# A nanobody against ribonuclease P protein component 1

An arginine stands out at this site, because the starting nanobody places an arginine of its own close by. It belongs to our target, ribonuclease P protein component 1 from Thermoprotei.

Target sequence: MRHTRRNIFYHELIGLRIKIIEYPDKSLVGLTGLVIDETQKTLLIETNSGRRVRVLKANGVFQFMLPNKEKVIIRGVQILGRPEDRLKNIVR

Starting nanobody: EVQLVESGGGVVQPGGSLRLSCVASRIDISDFLMAWYRQTPGNQRDWLATIDSDGGTNYADSVKGRFTVSRDNAKNTVYLQMNSLRPEDTALYYCRDNDSDYWGQGTLVTVSS

In silico complex, binder last:
């Protein structure tokens, strides 16, 4: 059994805590919340106060909190595509 | 129910300094992205600065180097230190909780000779 590197690129992102680390709209840098939806090109973030902000993956750098409470910083270009499509590329 | 109350505005000469305060009530701002905006008559509110829960800050190019945002979570307060003030800084200054749509009432800053 080969071990693959643990890699958020293949995780379902819905339900993870996220922080915007870099983004063209600087007023959003530092925003935290929960990923409540993901499309091929976007993430929808809901803040603790209930504000919903949709961001383009390709334009940002994001910090995710993994289920084990570890934090990872990911460039959004690296998570383009739907989770199921990213997962199919692994299985190939 | 949630209130953000700005204070510290006033009249100051060009080149002067002011420190604005934003005190929050009925909400603990420790985990929130807090922001300062300003508005002149007939215009949209312009974003100036943010401070996140970890103390990270960002500034609009128009105020970078002159304005400094800070927070004191024990006092549930955000500050804006404004230095080297110019006549174009004359505006109504707002504090905002960027996690939500809550805005303060604003505090007026007038920079004139």
């Amino acid at each position: 059994m080969r071990h693959t590197r643990r890699n958020i690129f293949y995780h379902e992102l819905i339900g993870l805590r996220i922080k915007i680390i870099e983004y063209p709209d600087k007023s959003l840098v530092g925003l935290t919340g929960l990923v409540i939806d993901e499309t091929q090109k976007t993430l929808l973030i809901e803040t603790n106060s209930g504000r919903r902000v949709r961001v383009l993956k390709a334009n940002g750098v994001f910090q995710f909190m993994l289920p084990n409470k570890e934090k990872v910083i990911i460039r959004g270009v690296q998570i383009l595509g739907r989770p199921e499509d990213r997962l199919k590329n692994i299985v190939r | 129910e949630v209130q953000l109350v700005e204070s510290g505005g006033g009249v100051v000469q060009p080149g002067g300094s002011l420190r604005l305060s934003c005190v929050a009530s009925r909400i603990d701002i420790s985990d929130f992205l807090m922001a300062w905006y300003r508005q002149t008559p007939g215009n949209q509110r312009d974003w100036l600065a943010t401070i996140d829960s970890d103390g990270g800050t960002n500034y609009a190019d128009s105020v970078k180097g002159r304005f400094t945002v800070s927070r004191d979570n024990a006092k549930n307060t955000v500050y804006l230190q404004m230095n080297s003030l110019r006549p174009e800084d004359t505006a109504l200054y707002y504090c905002r909780d960027n996690d939500s749509d809550y805005w303060g009432q604003g505090t007026l800053v007038t920079v004139s000779s």

Numbering runs sequentially along each chain, with no antibody scheme. Every mutation is made in the nanobody, and each mutant is compared with the incumbent, the best design so far. All structures and outcomes here are model predictions, untested by experiment.

## Contacts from the three CDR loops

Problem: Does S100L make the association less stable?

Solution: Yes, far less stable, the model predicts. In CDR3, S100 only grazes the target's S49 and R51, yet with leucine there is no reliable pose. Such light contacts do not explain so large a drop.

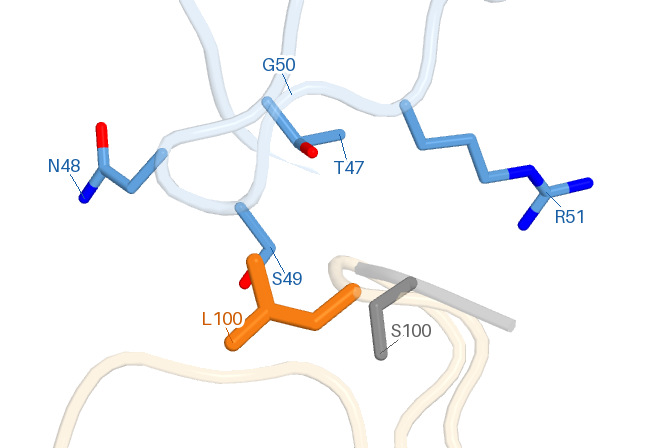
S100L overlaid on the earlier pose near target T47 to R51, with the old side chain gray, the new one orange and target residues blue. In every panel, a dashed line is a polar contact in that particular model; the text follows the consensus of the predictions, so the two can differ.

Problem: Would D99Q strengthen the grip?

Solution: No, the predicted grip is much weaker. D99 in CDR3 rests against the target's T47 and hydrogen-bonds to it through its own backbone. Glutamine leaves the placement uncertain, perhaps because this loop needs aspartate's short reach or its charge.

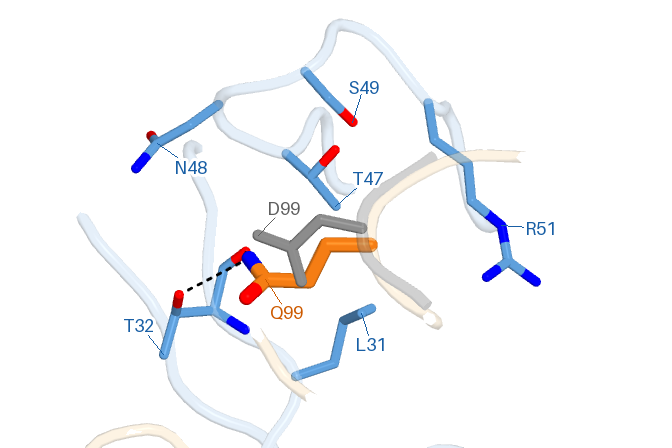
D99Q with target T47, N48, S49 and R51.

Problem: Is binding lost with L33K?

Solution: Yes, computed binding declines sharply. L33 in CDR1 lies against the target's G30 and L31, and the lysine mutant finds no convincing pose. A charge is probably costly on this nonpolar patch.

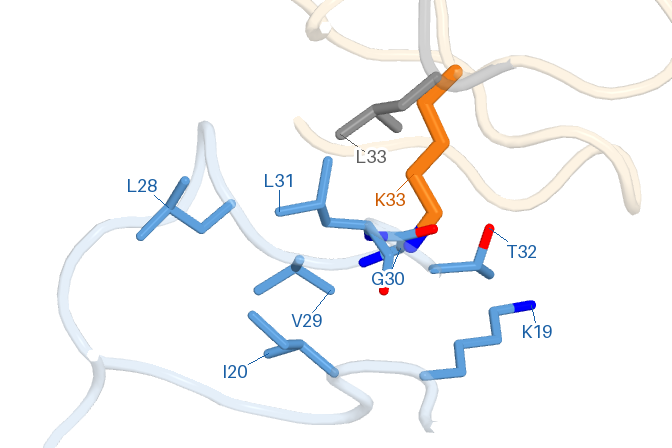
L33K overlaid on the earlier pose near target G30 and L31.

Problem: Keep, cut or indifferent: what is the call on T50Y?

Solution: Cut; predicted binding is far worse. T50 in CDR2 sits against the target's S27. With tyrosine the model cannot place the nanobody confidently, which suggests too little room for a ring.

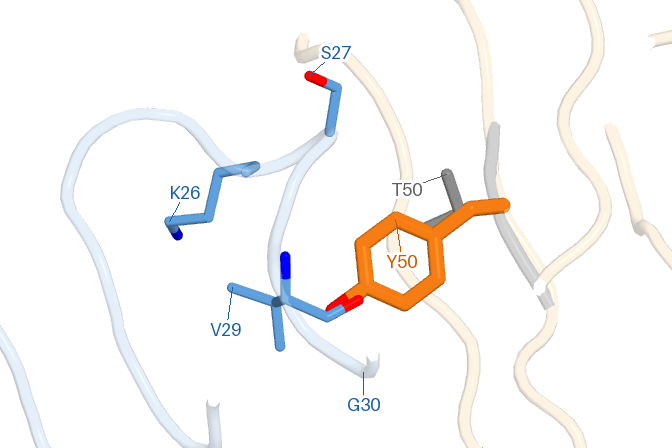
T50Y overlaid on the earlier pose near target K26, S27, V29 and G30.

## The charged pairs and CDR1

Problem: Does R96D destabilize the association?

Solution: Yes, the modelled association is much less stable. R96 in CDR3 is the arginine near the target's R51. Aspartate could in principle turn repulsion into attraction, but no dependable pose emerges, and the contacts do not say why.

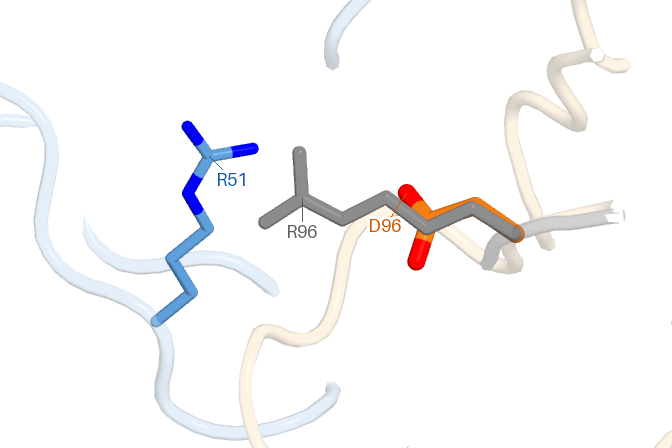
R96D overlaid on the earlier pose beside target R51.

Problem: Would L33W tighten the hold on the target?

Solution: No, it is expected to loosen it greatly. Tryptophan offers the target's G30 and L31 more nonpolar surface, yet the pose becomes uncertain. Taken with lysine, this suggests that leucine's size and shape matter along with its greasiness.

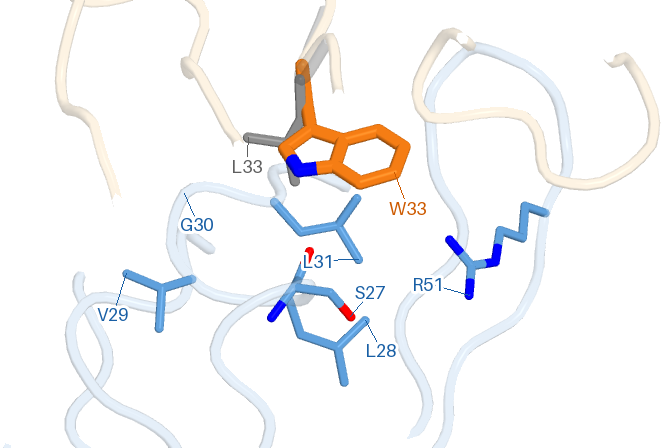
L33W overlaid on the earlier pose near target S27 to L31.

Problem: Is binding lost with R96W?

Solution: Yes, predicted binding falls steeply. Tryptophan removes the like charge beside the target's R51, and aromatic rings can stack on arginine, but the model settles on no such arrangement.

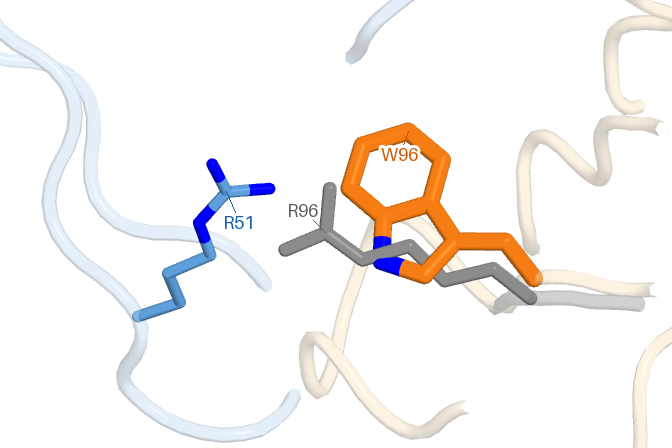
R96W beside target R51.

Problem: What is the call on R96Q: keep, cut or indifferent?

Solution: Cut; computed binding is far worse. Even neutral, polar glutamine opposite the target's R51 gives no trustworthy pose. With acidic, aromatic and amide replacements all faring badly, R96 may support the nanobody's own loop, though its target contacts cannot show this.

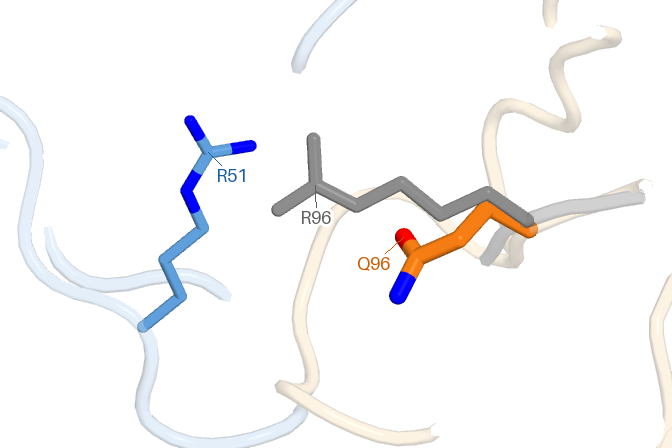
R96Q overlaid on the earlier pose beside target R51.

Problem: Does D54W make the complex less stable?

Solution: Yes, by a wide margin in the prediction. D54 in CDR2 joins its neighbor D52 in forming salt bridges to the target's K19. Tryptophan cannot supply that negative charge, a likely reason the pose becomes unreliable.

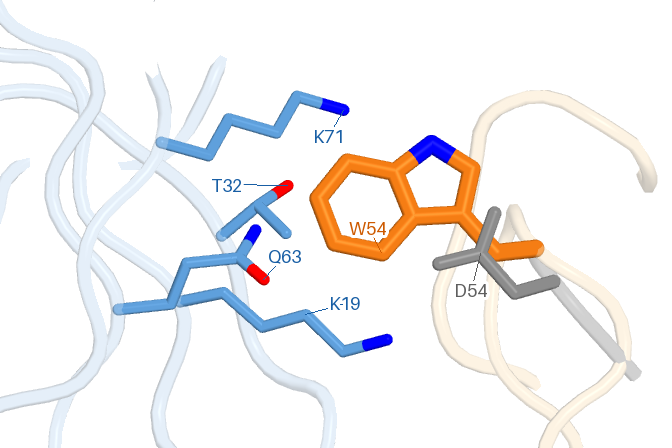
D54W with target K19, T32, Q63 and K71.

## CDR3 and the target's helical stretch

Problem: Would D101G strengthen the grip?

Solution: Yes, it strengthens predicted binding. D101 in CDR3 has no consistent target contact, and glycine merely brushes the target's R51. The gains appear in CDR1, where the backbone of D31 now hydrogen-bonds to the target's N48, and F32 rests against the target's N48 and S49. Glycine's flexibility, or the removal of a charge, may let the loops settle differently. This mutant becomes the incumbent, and D101G is carried forward.

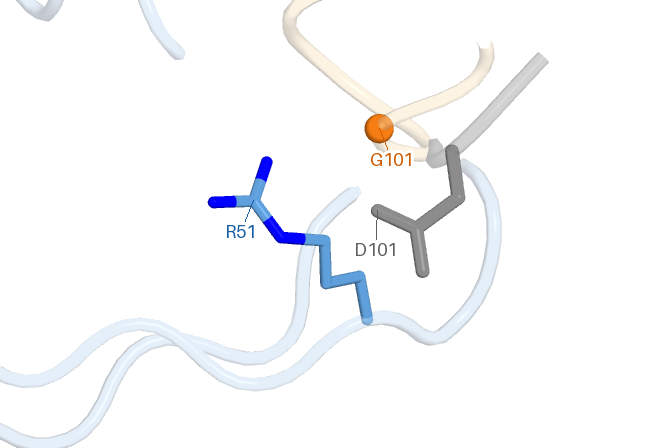
D101G near target R51.

Problem: Is binding lost with N98D?

Solution: Yes, modelled binding drops heavily. N98 in CDR3 hydrogen-bonds to the backbone of the target's S27, while its own backbone bonds to the target's R51. Aspartate has nearly the same shape but yields no credible pose, plausibly because it lacks the amide's hydrogen-bond donor.

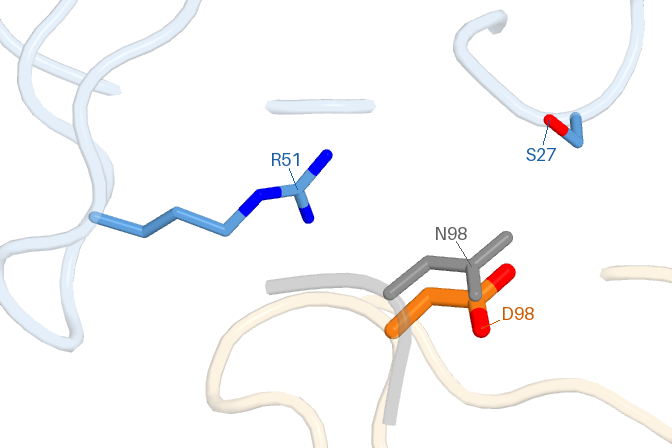
N98D with target S27 and R51.

Problem: Keep, cut or indifferent for T50E?

Solution: Cut; expected binding is much worse. Glutamate replaces threonine's compact contact on the target's S27 with a longer, charged side chain, and the placement turns uncertain. Crowding and a poorly solvated charge could both contribute.

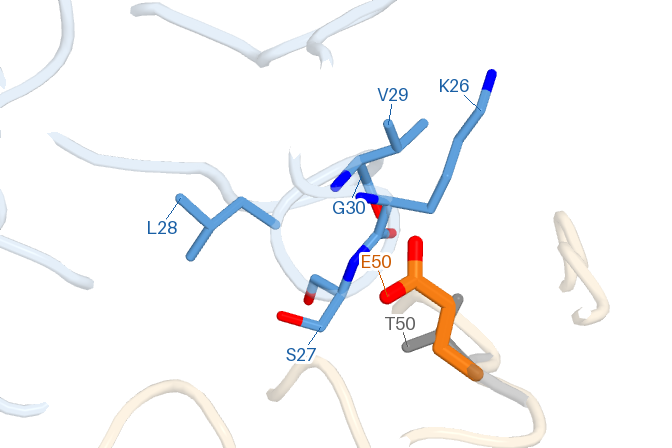
T50E overlaid on the earlier pose near target K26 to G30.

Problem: Does T50Q make the association less stable?

Solution: Yes, predicted stability declines, though less drastically. Glutamine keeps the contact with the target's S27 and adds hydrogen bonds to the backbone of the target's K26 and V29. However, the nanobody's L33 loses the packing on target L28 that it has in the incumbent. The new bonds apparently do not repay the cost of fitting a longer side chain.

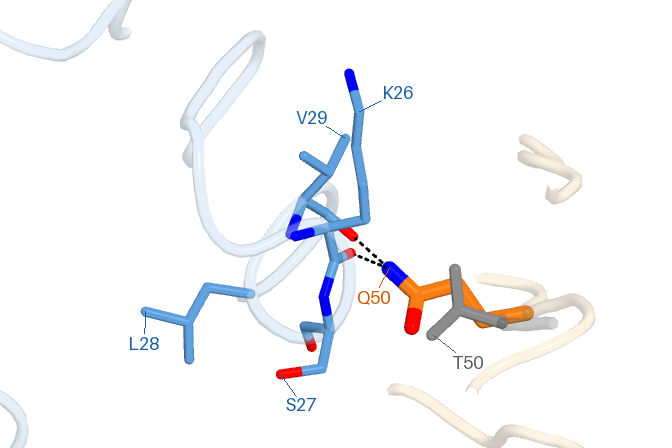
T50Q with target K26, S27, L28 and V29.

## Around the target's N48 and S27

Problem: Would D31Q improve the nanobody's hold?

Solution: No, computed binding stays roughly where it is, and the incumbent stands. This CDR1 position hydrogen-bonds to the target's N48 through its backbone, which glutamine does equally well. The nanobody's D99 gains a backbone hydrogen bond to the target's R51, with no evident benefit.

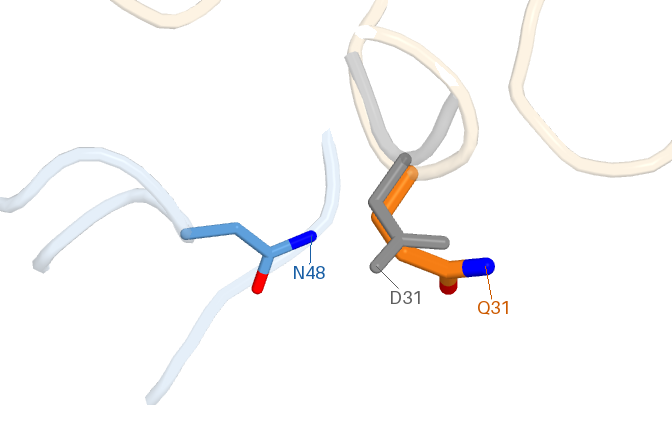
D31Q beside target N48.

Problem: Is binding lost with D99T?

Solution: Yes, predicted binding declines. In the incumbent, the D99 side chain hydrogen-bonds to the target's T47 and S49 and to the backbone of N48 and S49, and it lies against N48. Threonine keeps the bonds from its own backbone to T47 and S49 and rests on T47, but the side-chain bonds disappear. The nanobody's D31 and F32 also lose their contacts with this loop. Since glutamine fares badly too, the short carboxylate seems particularly suited here.

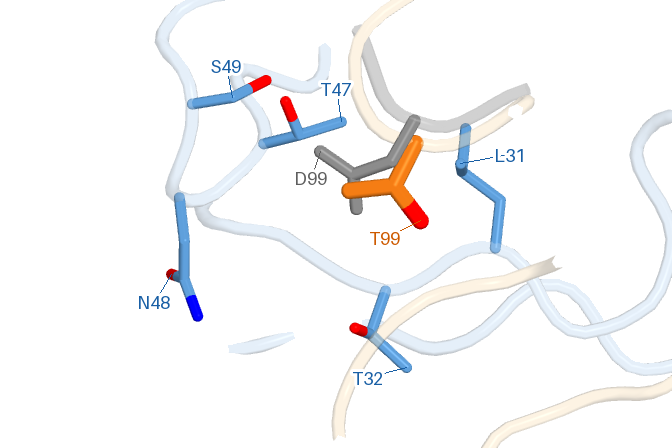
D99T with target L31, T32, T47, N48 and S49.

Problem: What is the call on T50L: keep, cut or indifferent?

Solution: Cut; modelled binding is far worse. Leucine lacks threonine's hydroxyl and brings more bulk toward the target's S27, and no reliable pose results. All four replacements are larger than threonine, so limited space is a plausible common cause.

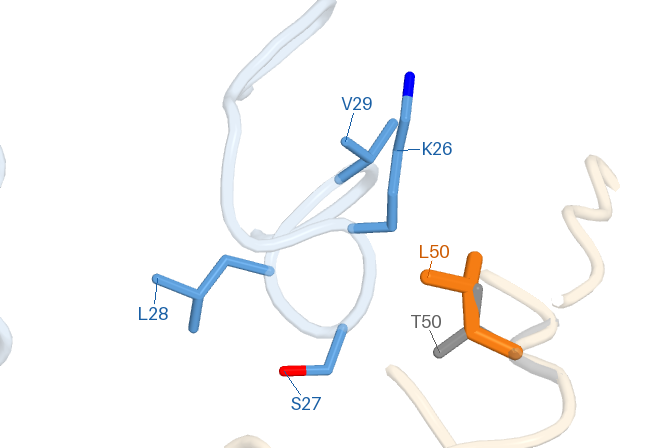
T50L overlaid on the earlier pose near target K26 to V29.

Problem: Does F32Q make the association less stable?

Solution: No, the predicted association becomes more stable. In CDR1, F32 leans on the target's N48 and S49, whereas glutamine hydrogen-bonds to S49. An amide probably suits this polar loop better than a nonpolar ring does. The gain comes even though the nanobody's D99 gives up its side-chain bond to target T47, its packing on N48 and its own backbone's bond to S49. F32Q is kept.

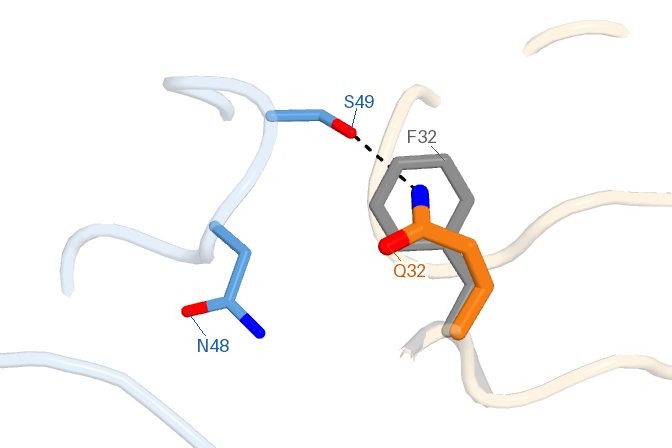
F32Q with target N48 and S49.

## What this surface asks of a binder

The best design overall carries D101G and F32Q. It is predicted to bind far better than the starting nanobody, with moderate confidence in the modelled interface.

Final nanobody: EVQLVESGGGVVQPGGSLRLSCVASRIDISDQLMAWYRQTPGNQRDWLATIDSDGGTNYADSVKGRFTVSRDNAKNTVYLQMNSLRPEDTALYYCRDNDSGYWGQGTLVTVSS

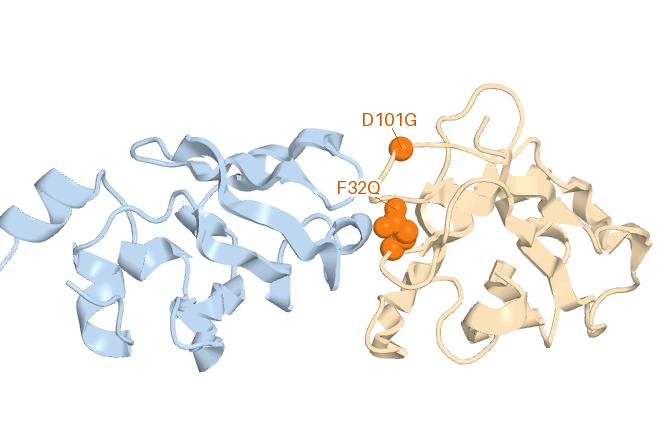
The final complex, with the target pale blue, the nanobody pale orange and the side chains that differ from the start as orange spheres.

The predictions favor a compact, closely fitted center. The nanobody's L33 covers the target's L28, G30 and L31, while small T50 and framework W47 both meet the target's S27, with W47 also reaching K26. Opposite the target's K19, they favor negative charge from D52 and D54, although W47 and D52 are never varied.

Elsewhere the model prefers specific polar partners: N98 for the backbone of target S27, D99 beside target T47, and Q32 for target S49. Glycine does better than aspartate at binder position 101, and position 31 accepts aspartate or glutamine.

The changes to avoid, by these predictions, are extra bulk at binder positions 33, 50 and 100, added charge at 33, 50 or 98, and loss of the aspartates at 54 and 99. They also favor leaving R96 in place, since every replacement tried does far worse, despite the like charge on the target's R51.